The target was the YbaB/EbfC family nucleoid-associated protein from Mycolicibacterium.

Target sequence: MSEVPSDDALCAFMTEYARQRSTSTVSGRQALAAVKAEAYSADEAVWACADGQGFVEALMIDDKAIAANTVQDLEDLISDALVDASSRGQAEGTIALSTVQSAYESAGLRSRNGKRITDAGEA

Starting minibinder sequence: SFEVDFGSFKLEDEVRAEEEDARFRVYFGRPKEDGEIYASIIRISKDKKISAVIVLAEEYEKLYN

Backbone model:
């Protein structure tokens, strides 16, 4: 029987179980949500903002850029800002999560099945 | 500045589309809080009016098939 996690119950549980691995999963999710990664397209035409999971939260387009660019260029500028903000957010989120995970490991983790992490020597 | 209300949305895929009087780009992805696939449609008319709408991907297929 293959273990196929149901999609988003356990992607939320990615937050969370990274979280079955860590009592700090709530704080991990909070750390990711606190990330604010901003990106601009060329000439500051489009600005986008994403969180630590790469979810875009805001997009703003400069009125001068709307006037100055073709429709096709605007499409490309919007996509550039979205992708860049999402990519930066994910990178910052990785750092934020590793900080939370390091603190959790220092505090002596409770394993997801009740065994301590130091039982890793069982391998 | 002009703000587009995009919601909280993670990009999974995108498709370019063009109609007689507009270009638009469709982003398929997921909002943070559920697992359904959504299409976020950013439409730019030839007179540079920009609008955005989010629909379920299934509804997008019905509207634009």

All structures were predicted and all changes in binding were computed from them, so neither was measured.

The first candidate carried E14N, in binder strand 2, where the glutamate only grazed target S79. It scored level with the starting design, which remained the working design. The asparagine made no consistent target contact, while nearby binder R16 gained a salt bridge to target E75. The charge at this peripheral position appeared dispensable.

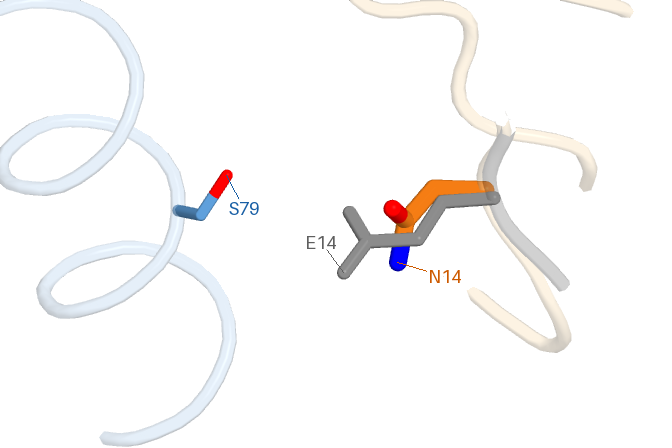
E14N beside target S79, with the old side chain in gray, the new one in orange and the target in blue. In every panel, a dashed line is a polar contact in that particular model; the text counts only contacts that most of the models share.

S8G removed a strand 2 side chain that lay in marginal contact with target F55, V56 and E57. This candidate outperformed the start by a wide margin in silico and became the working design. G8 formed a backbone hydrogen bond with target V56, binder F6 gained another with target E57, and binder F2 now rested against target L59. Glycine's small size and conformational freedom probably let the binder backbone pair more closely with the target strand.

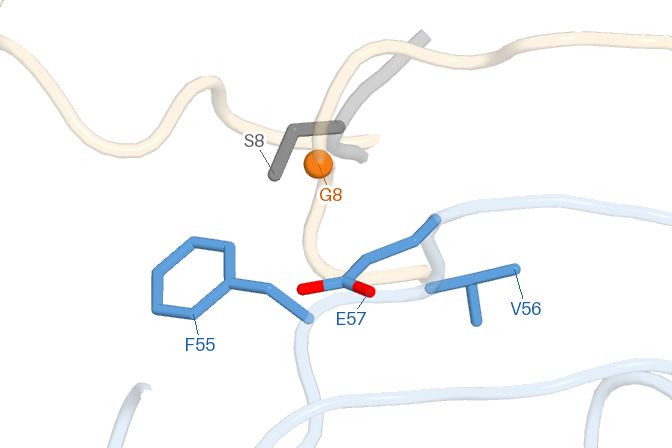
S8G with target F55, V56 and E57.

In strand 1, F2I replaced a phenylalanine that packed against target L59 and I61 and shared a backbone hydrogen bond with I61. The substitution was predicted to diminish binding greatly and was dropped. Isoleucine preserved the hydrogen bond, but its side chain met target I66 instead. The shorter, branched residue apparently could not cover the hydrophobic strand surface as the ring had.

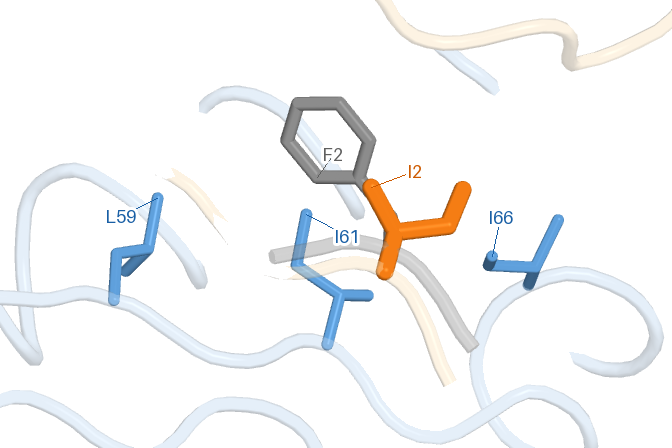
F2I among target L59, I61 and I66.

F9H altered a strand 2 residue whose backbone was hydrogen-bonded to that of target V56. The candidate scored far below the working design. Histidine retained the bond, but packing was lost between binder F2 and target L59, binder K10 and target G54, and binder Y27 and target S79. A more polar side chain here may have disturbed how the binder's sheet sat on the target.

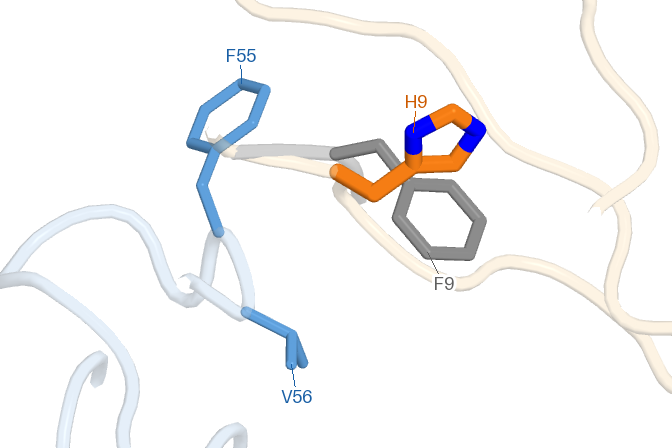
F9H next to target F55 and V56.

Y27T changed a strand 3 tyrosine that lay across I78, S79 and L82 of the target helix and hydrogen-bonded to S79. By the score, the result was markedly inferior. Threonine had no lasting contact with the target, and binder R25 lost its salt bridge to target E75, although binder R16 gained one. Threonine was probably too short to replace the ring's packing against the helix.

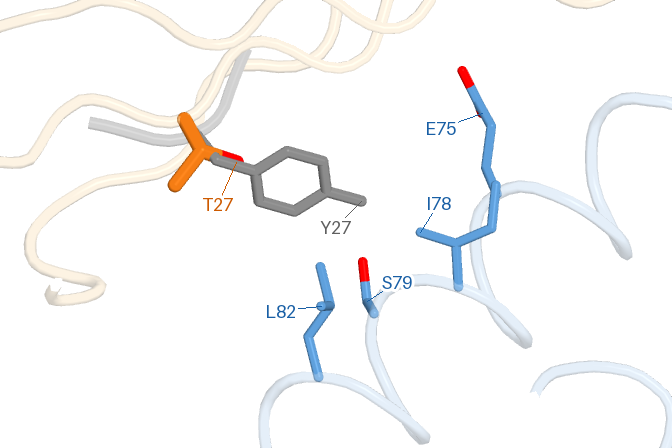
Y27T with target E75, I78, S79 and L82.

At the binder's N terminus, S1N replaced a serine whose backbone hydrogen-bonded to target D63. Predicted binding was essentially unchanged, and serine was retained. Asparagine kept that bond, added one to the D63 backbone and touched target M60. These gains may have been offset elsewhere, since binder F2 lost its packing with target L59 and binder K48 its hydrogen bond to target I66.

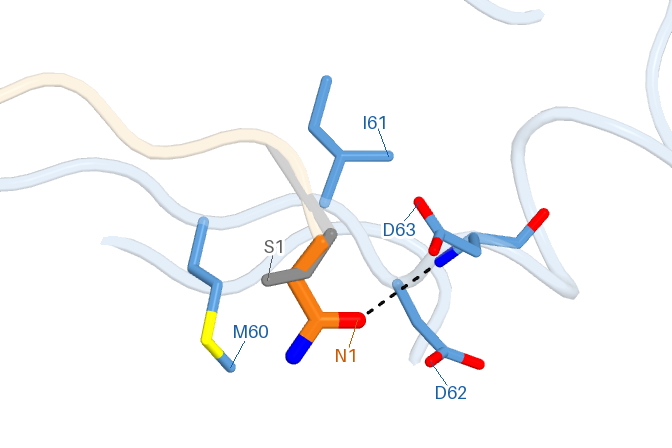
S1N alongside target M60, I61, D62 and D63.

V4S affected strand 1, where the valine's backbone paired with that of target L59. This candidate underperformed severely in silico. Serine maintained the pairing, yet binder F2 no longer packed against target L59, nor binder F6 against target A58. Valine is hydrophobic and favors strand geometry, so it likely helped hold the flanking phenylalanines in place.

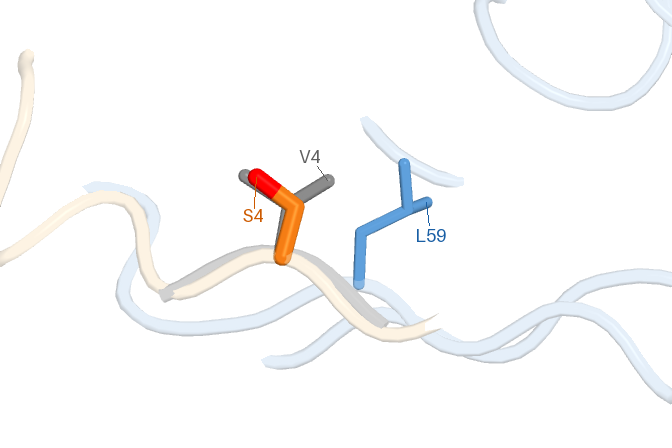
V4S opposite target L59.

F9L exchanged the strand 2 phenylalanine, backbone-bonded to target V56, for an aliphatic residue. It scored above the working design and was carried forward together with S8G. Leucine made the same hydrogen bond and no other contact changed, so the contacts did not explain the gain. Taken with F9H, the result suggested a preference for a nonpolar side chain, with leucine perhaps fitting more easily than a ring.

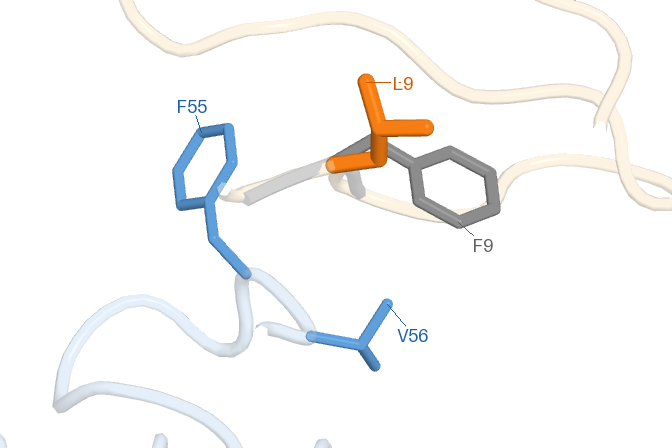
F9L next to target F55 and V56.

P31S replaced a binder loop proline that only brushed target F55. The score hardly moved, and the substitution was not adopted. Serine was just as marginal to F55, although binder G7 gained a backbone hydrogen bond and binder K32 a salt bridge, both with target E57. The loop did not seem to depend on proline's rigidity.

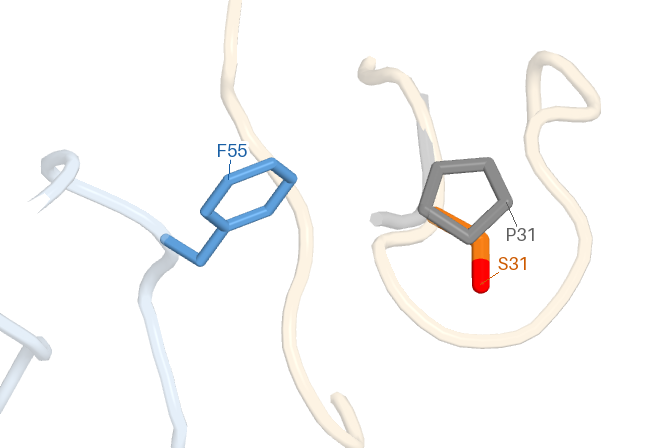
P31S near target F55.

In the binder's helix, E61L replaced a glutamate that had no persistent target contact. It was predicted to diminish binding. Leucine did not engage the target either, and the scattered packing changes elsewhere offered no clear explanation. Exchanging a charged residue for a hydrophobic one may have acted indirectly through the binder's own fold.

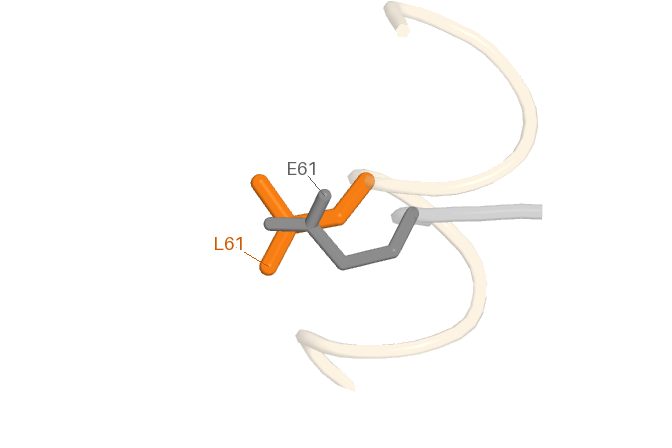
E61L, with no target residue close enough to be drawn.

L11I substituted an isomer for the strand 2 leucine that nestled against target V56 and L82. The candidate was inferior to the working design by the score. Isoleucine reached L82 but not V56, and neighboring binder K10 lost contact with target G54. Leucine, which branches farther from the backbone, was probably better shaped to bridge the target's strand and helix.

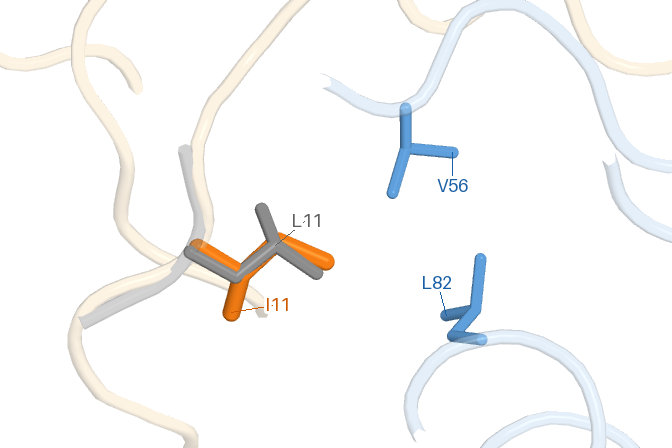
L11I with target V56 and L82.

E3I changed a strand 1 glutamate that leaned on target M60. The two designs performed comparably in silico, so glutamate stayed. Isoleucine contacted the same methionine, which suggested that either side chain supplied enough nonpolar surface and that the charge mattered little.

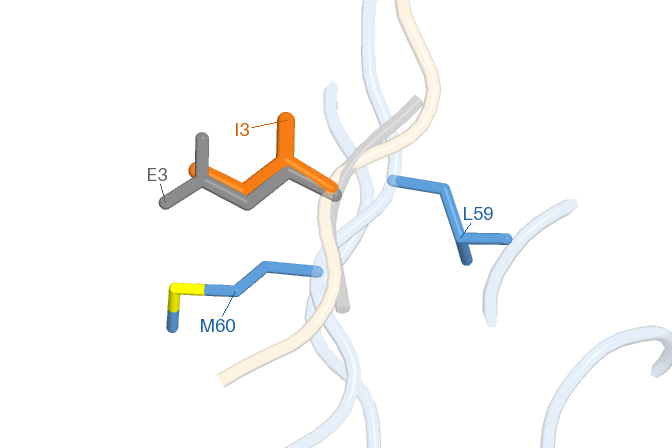
E3I beside target L59 and M60.

A17L enlarged a strand 2 alanine that lacked any stable target contact. It scored on a par with the working design and was set aside. Leucine likewise stayed out of the interface, although binder G7 gained a backbone hydrogen bond to target E57. The added bulk presumably had no target surface within reach.

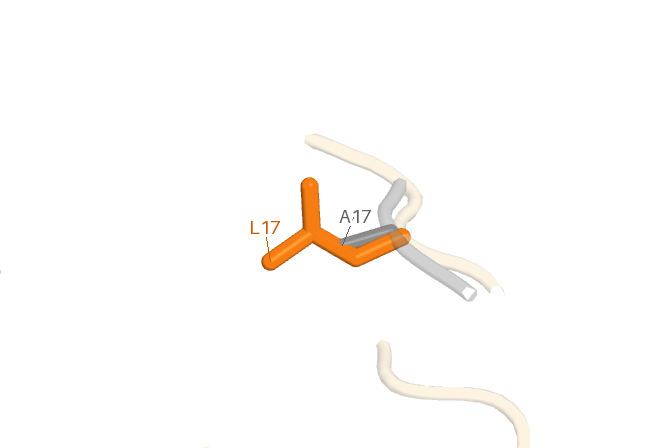
A17L, with no target residue near enough to be shown.

K46Y placed an aromatic residue in a binder loop where lysine had only skimmed target V71. No appreciable change in binding was predicted, and lysine was kept. Tyrosine did pack against V71, while binder K48 shifted its packing from target I66 to T70 and V71. Binder Y27 and I44 also lost packing with target S79 and E75, respectively, so contacts seemed to have been traded with no net benefit.

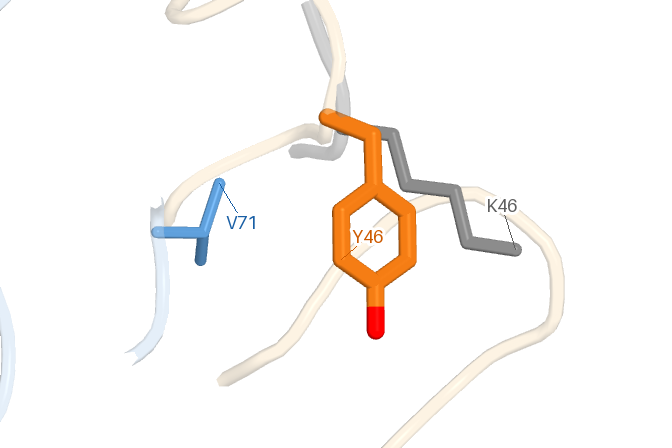
K46Y near target V71.

Y27F removed the hydroxyl from the strand 3 tyrosine, which covered target I78, S79 and L82 and hydrogen-bonded to S79. The candidate was about equal by the score, leaving the working design as it was. Phenylalanine covered the same residues without the hydrogen bond, and binder R25 also lost its bond to target S79. Compared with Y27T, this indicated that the ring mattered much more than the hydroxyl.

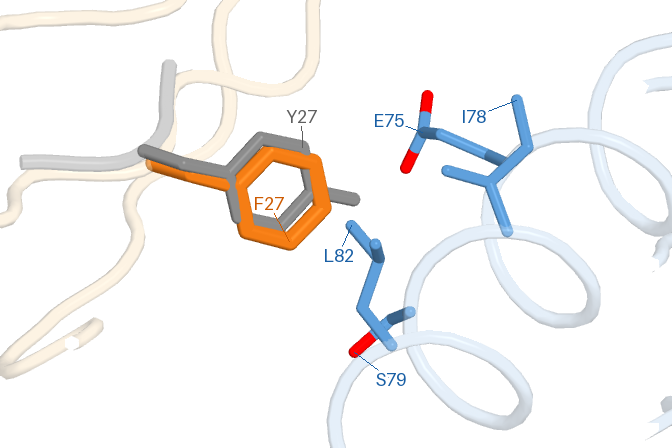
Y27F with target E75, I78, S79 and L82.

L9D introduced a negative charge in strand 2, where the leucine's backbone bonded to target V56. It scored far below the working design, and the binder could no longer be placed on the target with confidence, so its contacts could not be assigned. Aspartate is costly to bury and poorly suited to strands, and may have disrupted the pairing. This agreed with the nonpolar preference inferred from F9H and F9L.

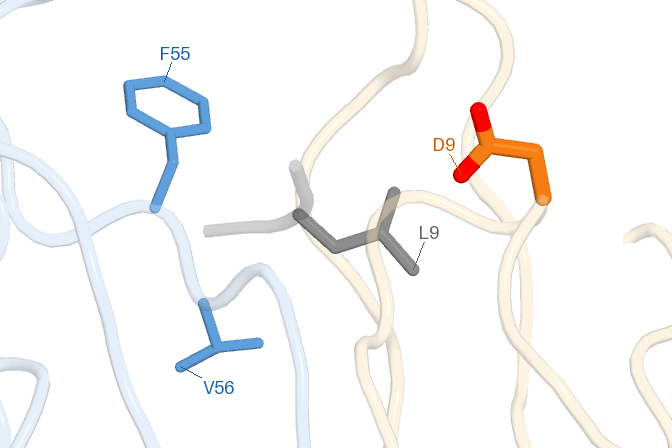
L9D laid onto the earlier design's pose, with target F55 and V56.

K48L replaced a strand 5 lysine that lay against target I66 and hydrogen-bonded to the backbone of target I66, A67 and N69. The candidate underperformed in silico and was not kept. Leucine packed with target I66 and V71 but formed none of those bonds. The lysine's amine probably capped exposed carbonyls at the end of a short target helix, a role that hydrophobic contact could not fill.

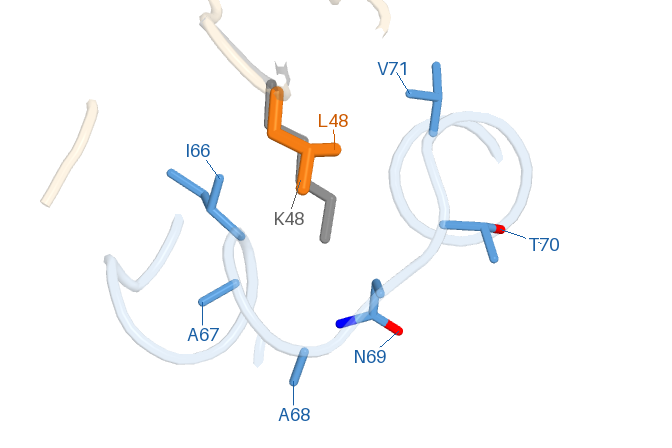
K48L with the target segment from I66 to V71.

The best design overall was S8G+F9L, which scored far above the start and had a confidently predicted interface.

Final sequence: SFEVDFGGLKLEDEVRAEEEDARFRVYFGRPKEDGEIYASIIRISKDKKISAVIVLAEEYEKLYN

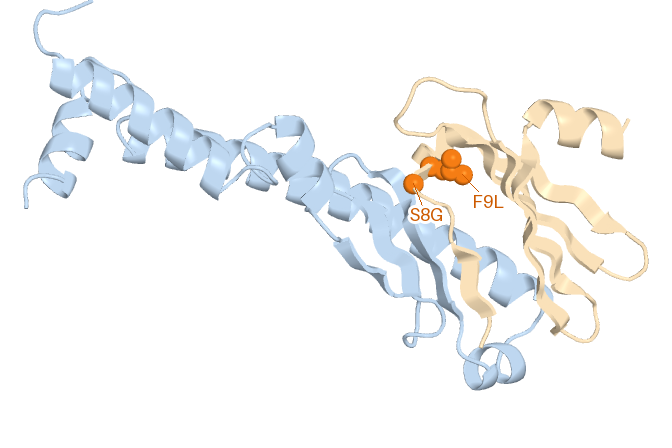
The final complex, with the target in pale blue, the binder in pale orange and the side chains that differ from the start as orange spheres.

Overall, the predictions favored a binder that paired its backbone with the target strand from V56 to I61, using binder positions 2, 4, 6, 8 and 9. Along this edge of the binder they preferred glycine at 8, an aromatic ring at 2, valine over serine at 4, and leucine at 9 and 11. Against target I78, S79 and L82, they favored an aromatic residue at binder position 27, with or without a hydroxyl, and near the target backbone at I66, A67 and N69, a hydrogen-bonding lysine at binder position 48. Binder R23 and R25 formed salt bridges with the acidic target helix, and binder I42, I44 and I50 added hydrophobic packing, although these positions were not varied.

The predictions disfavored polar or charged residues at binder position 9, serine at 4, loss of the ring at 2 or 27, isoleucine at 11, and leucine at 48 or 61. Extra contacts at the margins, as at binder positions 1 and 46, brought no computed advantage, whereas close backbone pairing flanked by well-fitting hydrophobic side chains scored best.